Researcher: The target is an Amphi-Trp domain-containing protein from Halobacteria: MTTRIERSFRGISERLVVRYLTNLGGERIAKDTVEGEDWTATFSSETVAIGPSLTLTEVTIVFEEEGESEGKDEGESGETNSDTDDSLESLVDKFAQKAMRAGG

The starting nanobody, numbered sequentially along its chain, is: QVKLQQSGGGLVQPGGSLRLSCAASESLSSRNIMGWYRQAPGNQRELVATIDSDGDPFYADSVKGRFTISRDNAKNTVYLQMNNLEPGDTAVYYCNLHERFEYAPSTRYWGQGTQVTVSS

A model of the two together, with the target as the first chain:
């Protein structure tokens, strides 16, 4: 089954990406990484020239499910795994909805 | 299975300095993030600083300019230099490792924690 999803969005900034992912339950844990309870999102951006003096930012995000640790992973996130939060596709759809409205 | 060995910590006066270390027991994946979280009594665990495998650091706003994170990839060890410590920095500090793999889900590991106490 799908444990990794990659999407690209134009016309938004990394700051907005972090804001949207934080609103979806994430916390920024590195310059390019936001971590949710059962997911991780890693993002990068590129400036794309679309004309002589015109550029857009394209942000690429890799969403990944967090795997089971070989150590203990019980008792910490038991109340936080709702059915809607367990689906990586659902997370990506919610994010994309926000990103499409913001960037056009 | 990776184990994280923490060292450092202790009691210090306000304005003082401490250095924390955390060593991973094995070689790490090429894409990993190591760092420190802290938890004071009655509070949630919060991020302090992280550093990725390329050496790019990330800091919580509350510690910017006072704390410096660094790593030695040859030793799989991360260091946190804590300067100008304040009573609000008092907490148990936990080392964290987030490993990513190309064809497997990511994994997270936690150290056992070390107490840092800033008291006059």
């Amino acid at each position: 089954m799908t444990t990794r999803i990659e999407r690209s969005f134009r016309g938004i900034s990394e700051r907005l990406v972090v804001r949207y992912l934080t609103n979806l339950g994430g916390e920024r844990i590195a310059k390019d990484t936001v971590e949710g309870e059962d997911w991780t999102a890693t993002f990068s951006s590129e400036t794309v020239a679309i004309g002589p003096s015109l550029t857009l930012t394209e942000v690429t995000i890799v969403f990944e499910e967090e795997g089971e640790s070989e150590g203990k992973d019980e008792g910490e996130s038991g109340e936080t795994n709702s059915d809607t939060d367990d689906s990586l596709e659902s997370l990506v759809d919610k994010f994309a909805q926000k990103a499409m409205r913001a960037g056009g | 299975q990776v184990k994280l060995q923490q060292s450092g910590g202790g009691l210090v006066q306000p304005g003082g300095s401490l250095r924390l270390s955390c060593a991973a027991s094995e070689s790490l994946s090429s894409r990993n993030i190591m760092g420190w979280y802290r938890q004071a009594p009655g509070n949630q665990r919060e991020l302090v600083a992280t550093i990725d495998s390329d050496g790019d650091p990330f800091y919580a706003d509350s510690v910017k300019g006072r704390f410096t994170i660094s790593r030695d990839n040859a030793k799989n060890t991360v260091y946190l230099q804590m300067n100008n410590l304040e009573p609000g920095d008092t907490a148990v500090y936990y080392c964290n490792l987030h490993e990513r793999f190309e064809y497997a889900p990511s994994t997270r590991y936690w150290g056992q924690g070390t107490q840092v106490t800033v008291s006059s």

Where does it sit?

Modeller: All structures and effects on binding here come from computation, not experiment. Binder I33, L47, T50 and F58 gather around the target's R28–A30 strand, while CDR3 reaches the acidic target residues E35, E64 and E66.

Researcher: Would you keep T50G/F58Y, in CDR2, or drop it?

Modeller: Drop it; predicted binding suffers. T50 hydrogen-bonds to the target's I29 backbone, and F58 lies against target R28–A30. The variant has no reliable placement. Glycine's missing hydroxyl may matter, but the mutations aren't separated.

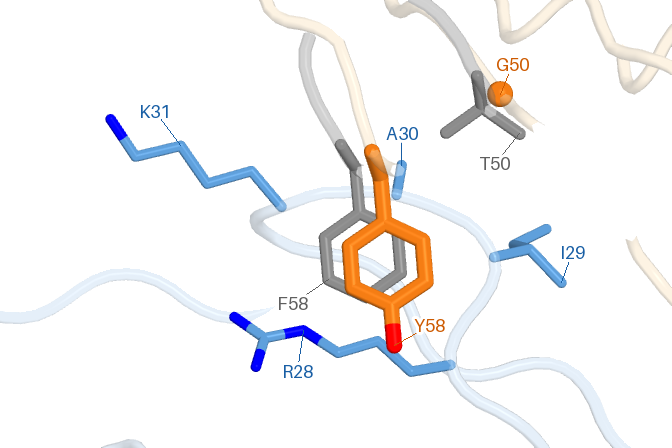
T50G/F58Y beside target R28–K31, with old side chains gray, new ones orange and target residues blue. Here and below, any dashes link polar atoms that lie close in one sampled model; the text goes by what most predictions agree on, which may be fewer bonds.

Researcher: Is H98K, in CDR3, enhancing, neutral or detrimental?

Modeller: Enhancing, by prediction, and it enters the working design. Histidine touches target T40 and hydrogen-bonds to E66. Lysine forms salt bridges with both E35 and E66 and hydrogen-bonds to T40, so a long, positive side chain seems to suit this acidic patch. Binder R31 also gains a bridge to target E64.

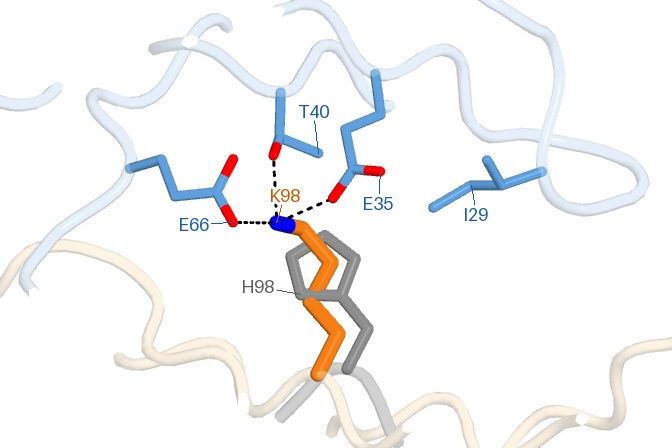
H98K with target I29, E35, T40 and E66.

Researcher: How does predicted affinity change with P105G/R108V, in CDR3?

Modeller: It falls. Proline's contact with target T3 goes, valine cannot keep arginine's salt bridge to target E35, and the binder shifts. Lost charge pairing or a looser loop could be responsible.

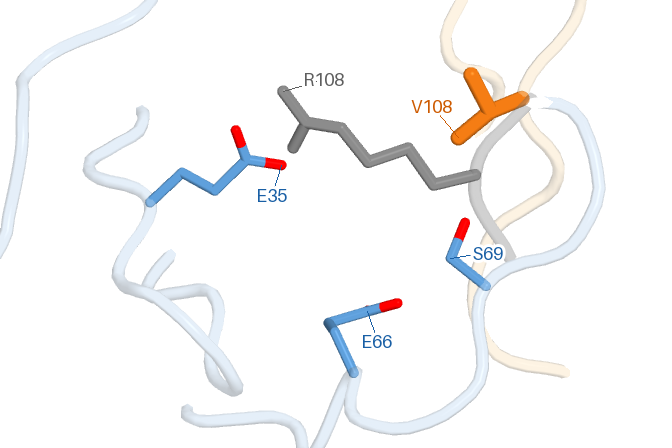
R108V with target E35, E66 and S69.

Researcher: What does F58W/S106N do to complex formation?

Modeller: It is predicted to be about unaffected, so the working design stays. Tryptophan extends the ring's contacts to target K31, while asparagine in CDR3, like serine, only grazes the target. The binder moves and K98 loses target T40, perhaps offsetting any gain.

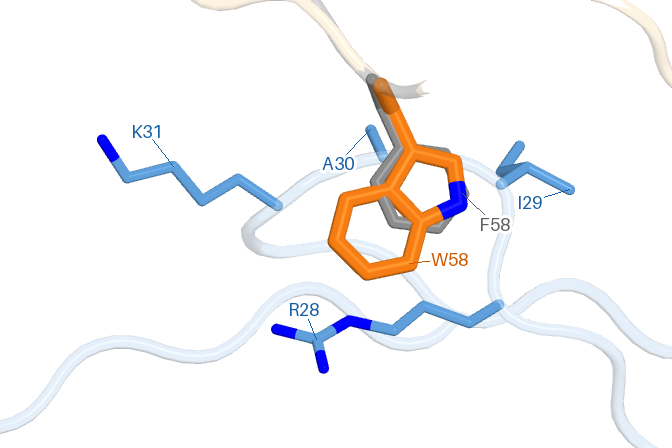
F58W with target R28–K31.

Researcher: Keep or drop T50Y?

Modeller: Drop it; predicted binding suffers badly. Threonine's hydrogen bond to the target's I29 backbone gives way to an uncertain placement. Tyrosine's hydroxyl, at the end of a bulky ring, probably cannot occupy the same spot.

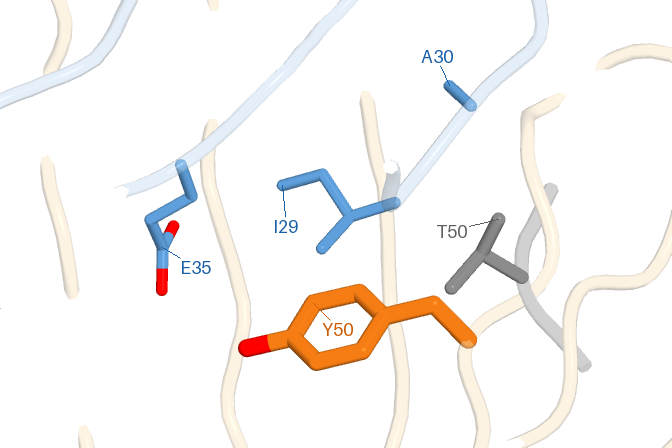
T50Y with target I29, A30 and E35.

Researcher: How would you classify S106V?

Modeller: Neutral in the prediction, and not carried forward. Where serine brushes target E64–G67, valine rests against E64 and makes a backbone hydrogen bond with G67. But binder R31 loses target E64 and K98 loses T40, so this looks like an even trade.

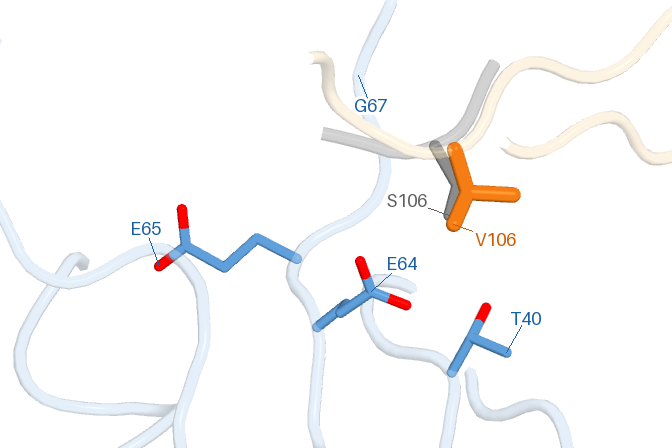
S106V with target T40, E64, E65 and G67.

Researcher: What happens to predicted affinity with I33V, in CDR1?

Modeller: It falls. Isoleucine touches target T33, whereas valine touches A30 instead. Being one carbon shorter, it may fill the space less well.

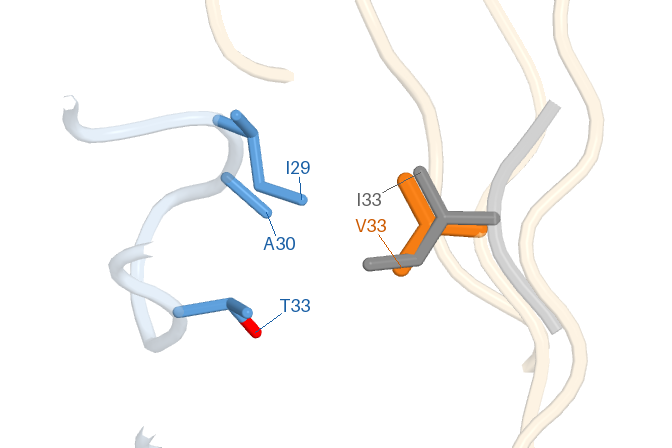
I33V with target I29, A30 and T33.

Researcher: What do you expect of D52N/F58Y, in CDR2?

Modeller: Complex formation is predicted to be favoured, and both join the working design. Aspartate sits close to the target's negative D32, and neutral asparagine plausibly relieves that repulsion. As the binder shifts, tyrosine reaches target K31 and binder R100 settles against target E64. Neither mutation can take sole credit.

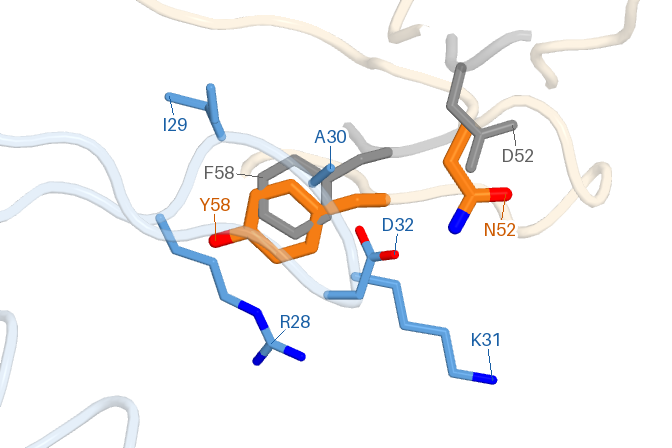
D52N/F58Y with target R28–D32.

Researcher: Would you keep Y58R/A104M?

Modeller: No; predicted binding suffers severely, with no dependable pose left. Tyrosine lies against target R28, A30 and K31, while A104 in CDR3 has no stable contact. Arginine may be repelled by the two positive residues, though methionine could contribute.

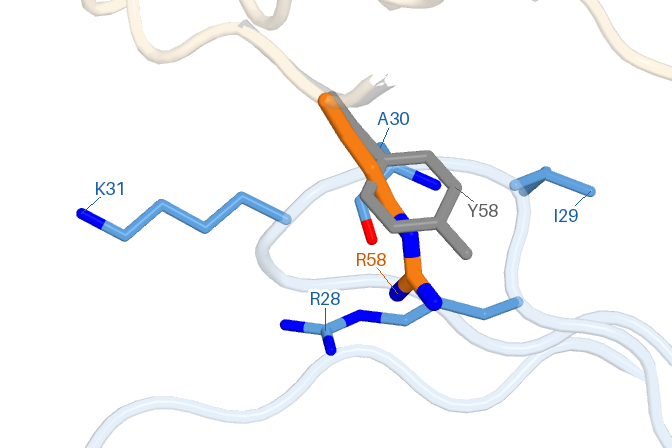
Y58R, laid onto the earlier design's pose, with target R28–K31.

Researcher: Where would you class D56Q, in CDR2?

Modeller: As neutral for predicted affinity; the working design keeps aspartate. Both side chains lean on target K31, suggesting that this contact doesn't need a negative charge.

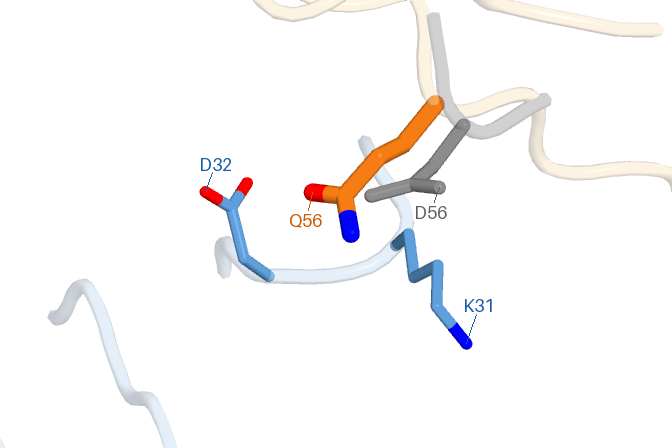
D56Q with target K31 and D32.

Researcher: Describe the change in predicted affinity from D56R/K98H.

Modeller: It falls sharply, and the placement becomes unreliable. Histidine replaces the lysine bridging target E35 and E66, and arginine brings positive charge to the position beside target K31. Both could hurt.

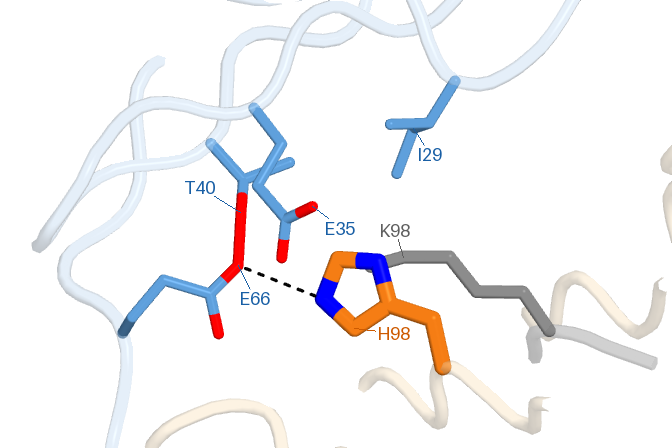
K98H with target I29, E35, T40 and E66.

Researcher: How does N52Y affect complex formation?

Modeller: It is predicted to be strongly disfavoured. Asparagine only skims target D32, whereas tyrosine touches A30 and hydrogen-bonds to D32 and T33. Yet binder I33 and T50 lose their packing with target I29. The ring may gain its contacts by wedging its neighbours off the strand.

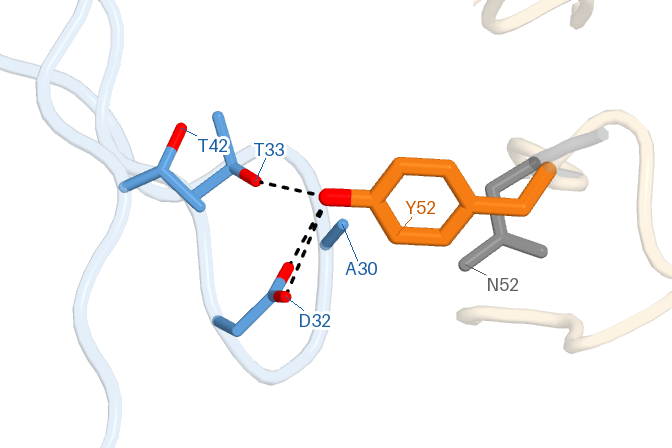
N52Y, with the old binder laid onto the new pose, beside target A30, D32, T33 and T42.

Researcher: Is T50V one to keep or drop?

Modeller: Drop it; predicted binding is far weaker, with no trustworthy pose. Valine has nearly threonine's shape but no hydroxyl, which points to the hydrogen bond with the target's I29 backbone as the important feature.

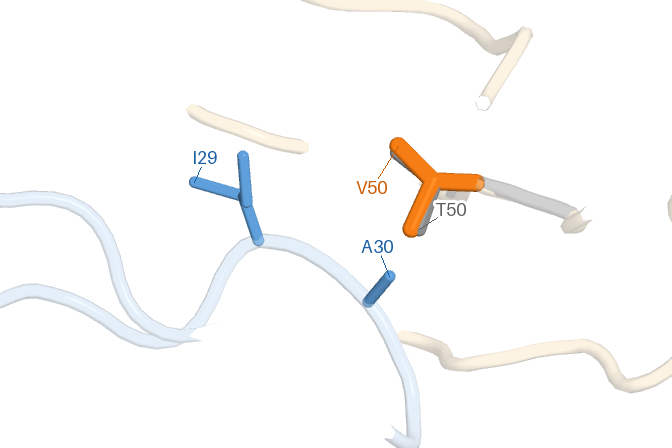
T50V, laid onto the earlier design's pose, with target I29 and A30.

Researcher: Is N52Y/R108N enhancing, neutral or detrimental?

Modeller: Strongly detrimental, as modelled. Tyrosine again hydrogen-bonds to target D32 and T33, while binder I33 loses I29, A30 and T33 in a shifted pose. Position 108 trades its salt bridge with target E35 for a backbone hydrogen bond to S69. N52Y does so much harm alone that R108N's share is unclear.

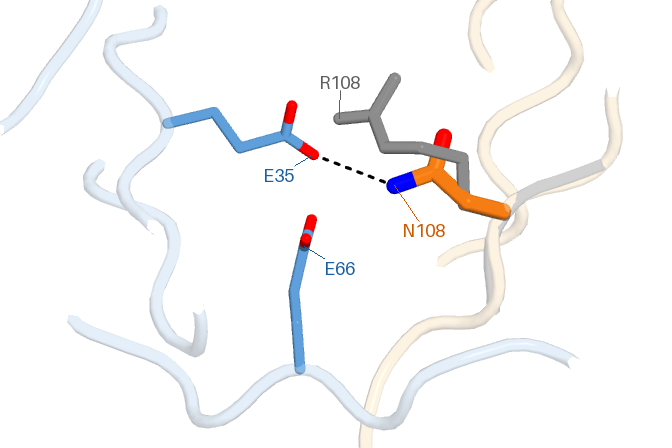
R108N, with the old binder laid onto the new pose, beside target E35 and E66.

Researcher: How does predicted affinity respond to E102G/Y103F, in CDR3?

Modeller: It rises, and both enter the working design. Direct contacts explain little: glutamate's faint touch on target R4 goes, and phenylalanine picks one up where tyrosine has none. Nearby, binder P105 gains target G67 and the S106 backbone hydrogen-bonds to E66. The loop may settle better, or benefit from shedding negative charge near an acidic surface.

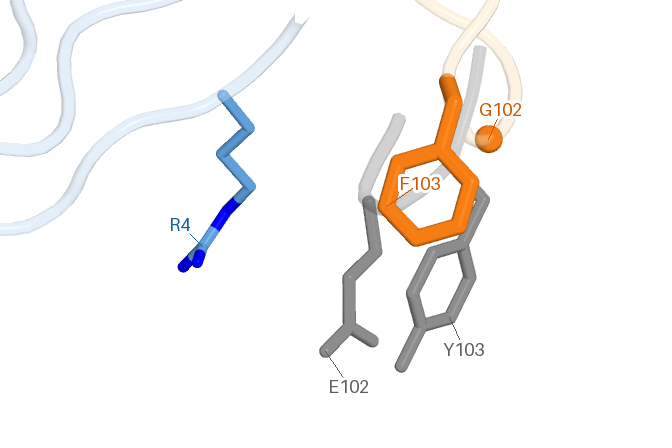
E102G/Y103F with target R4.

Researcher: What is your forecast for I33V/P105G?

Modeller: Complex formation is predicted to be disfavoured. Of isoleucine's contacts with target I29, A30 and T33, valine keeps only A30. Glycine merely brushes target E66 and G67, where proline fits closely. Both lose packing, though I33V is unfavourable even alone.

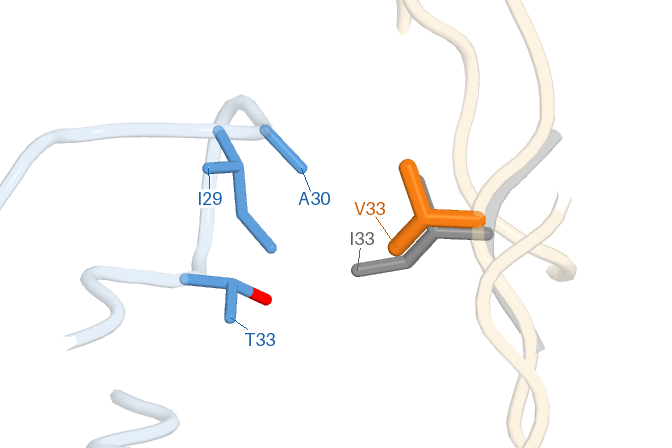
I33V with target I29, A30 and T33.

Researcher: Would you keep or drop Y58I/R100L?

Modeller: Drop it; predicted binding suffers greatly. Isoleucine still contacts target R28–K31, but leucine in CDR3 forfeits arginine's salt bridges to E64 and E66. The binder shifts, losing the P105 contact with target G67 and the S106 bond to E66. Lost charge is the likelier cause, though this step doesn't isolate it.

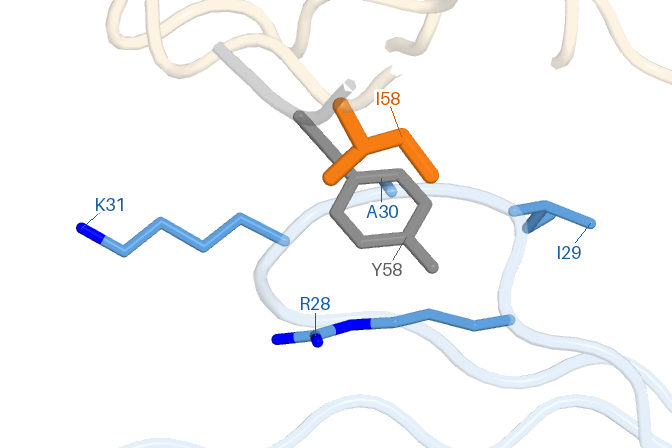
Y58I with target R28–K31.

Researcher: Which design is best overall?

Modeller: The one carrying D52N, F58Y, H98K, E102G and Y103F. It has a confidently modelled interface and far better predicted binding than the start.

Its sequence is: QVKLQQSGGGLVQPGGSLRLSCAASESLSSRNIMGWYRQAPGNQRELVATINSDGDPYYADSVKGRFTISRDNAKNTVYLQMNNLEPGDTAVYYCNLKERFGFAPSTRYWGQGTQVTVSS

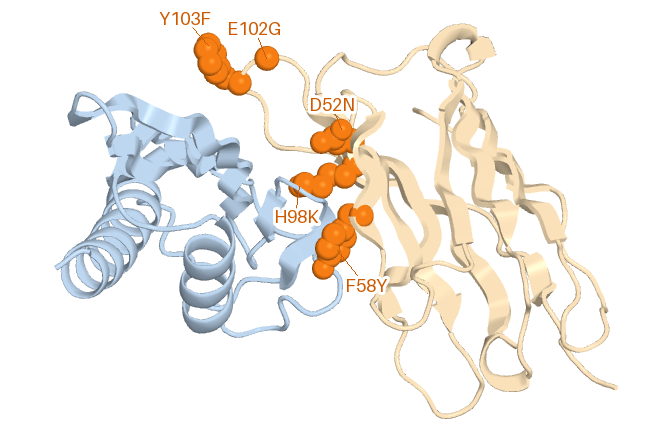
The final complex, with the target pale blue, the binder pale orange and side chains that differ from the start as orange spheres.

Researcher: So what does this target want from a binder?

Modeller: The predictions favour a close fit along the target's R28–T33 stretch. That means threonine at binder position 50 for the I29 backbone hydrogen bond, isoleucine at 33 and L47 for nonpolar packing, and an aromatic ring at 58. A compact, neutral asparagine at 52 suits target D32, and hydrogen-bonds to it in the final model.

They also favour positive side chains facing the target's glutamates: K98 to E35 and E66, R100 to E64 and E66, R108 to E35 and R31 to E64. Of these, only K98 is supported by a single mutation. Binder P105 and S106 add contacts around target E66 and G67, although 106, like 56, tolerates some change.

Avoid replacing T50, shortening I33 or putting a bulky ring at 52. Less certainly, since the evidence comes from paired mutations, avoid removing CDR3's positive charges or placing arginine near target R28 and K31.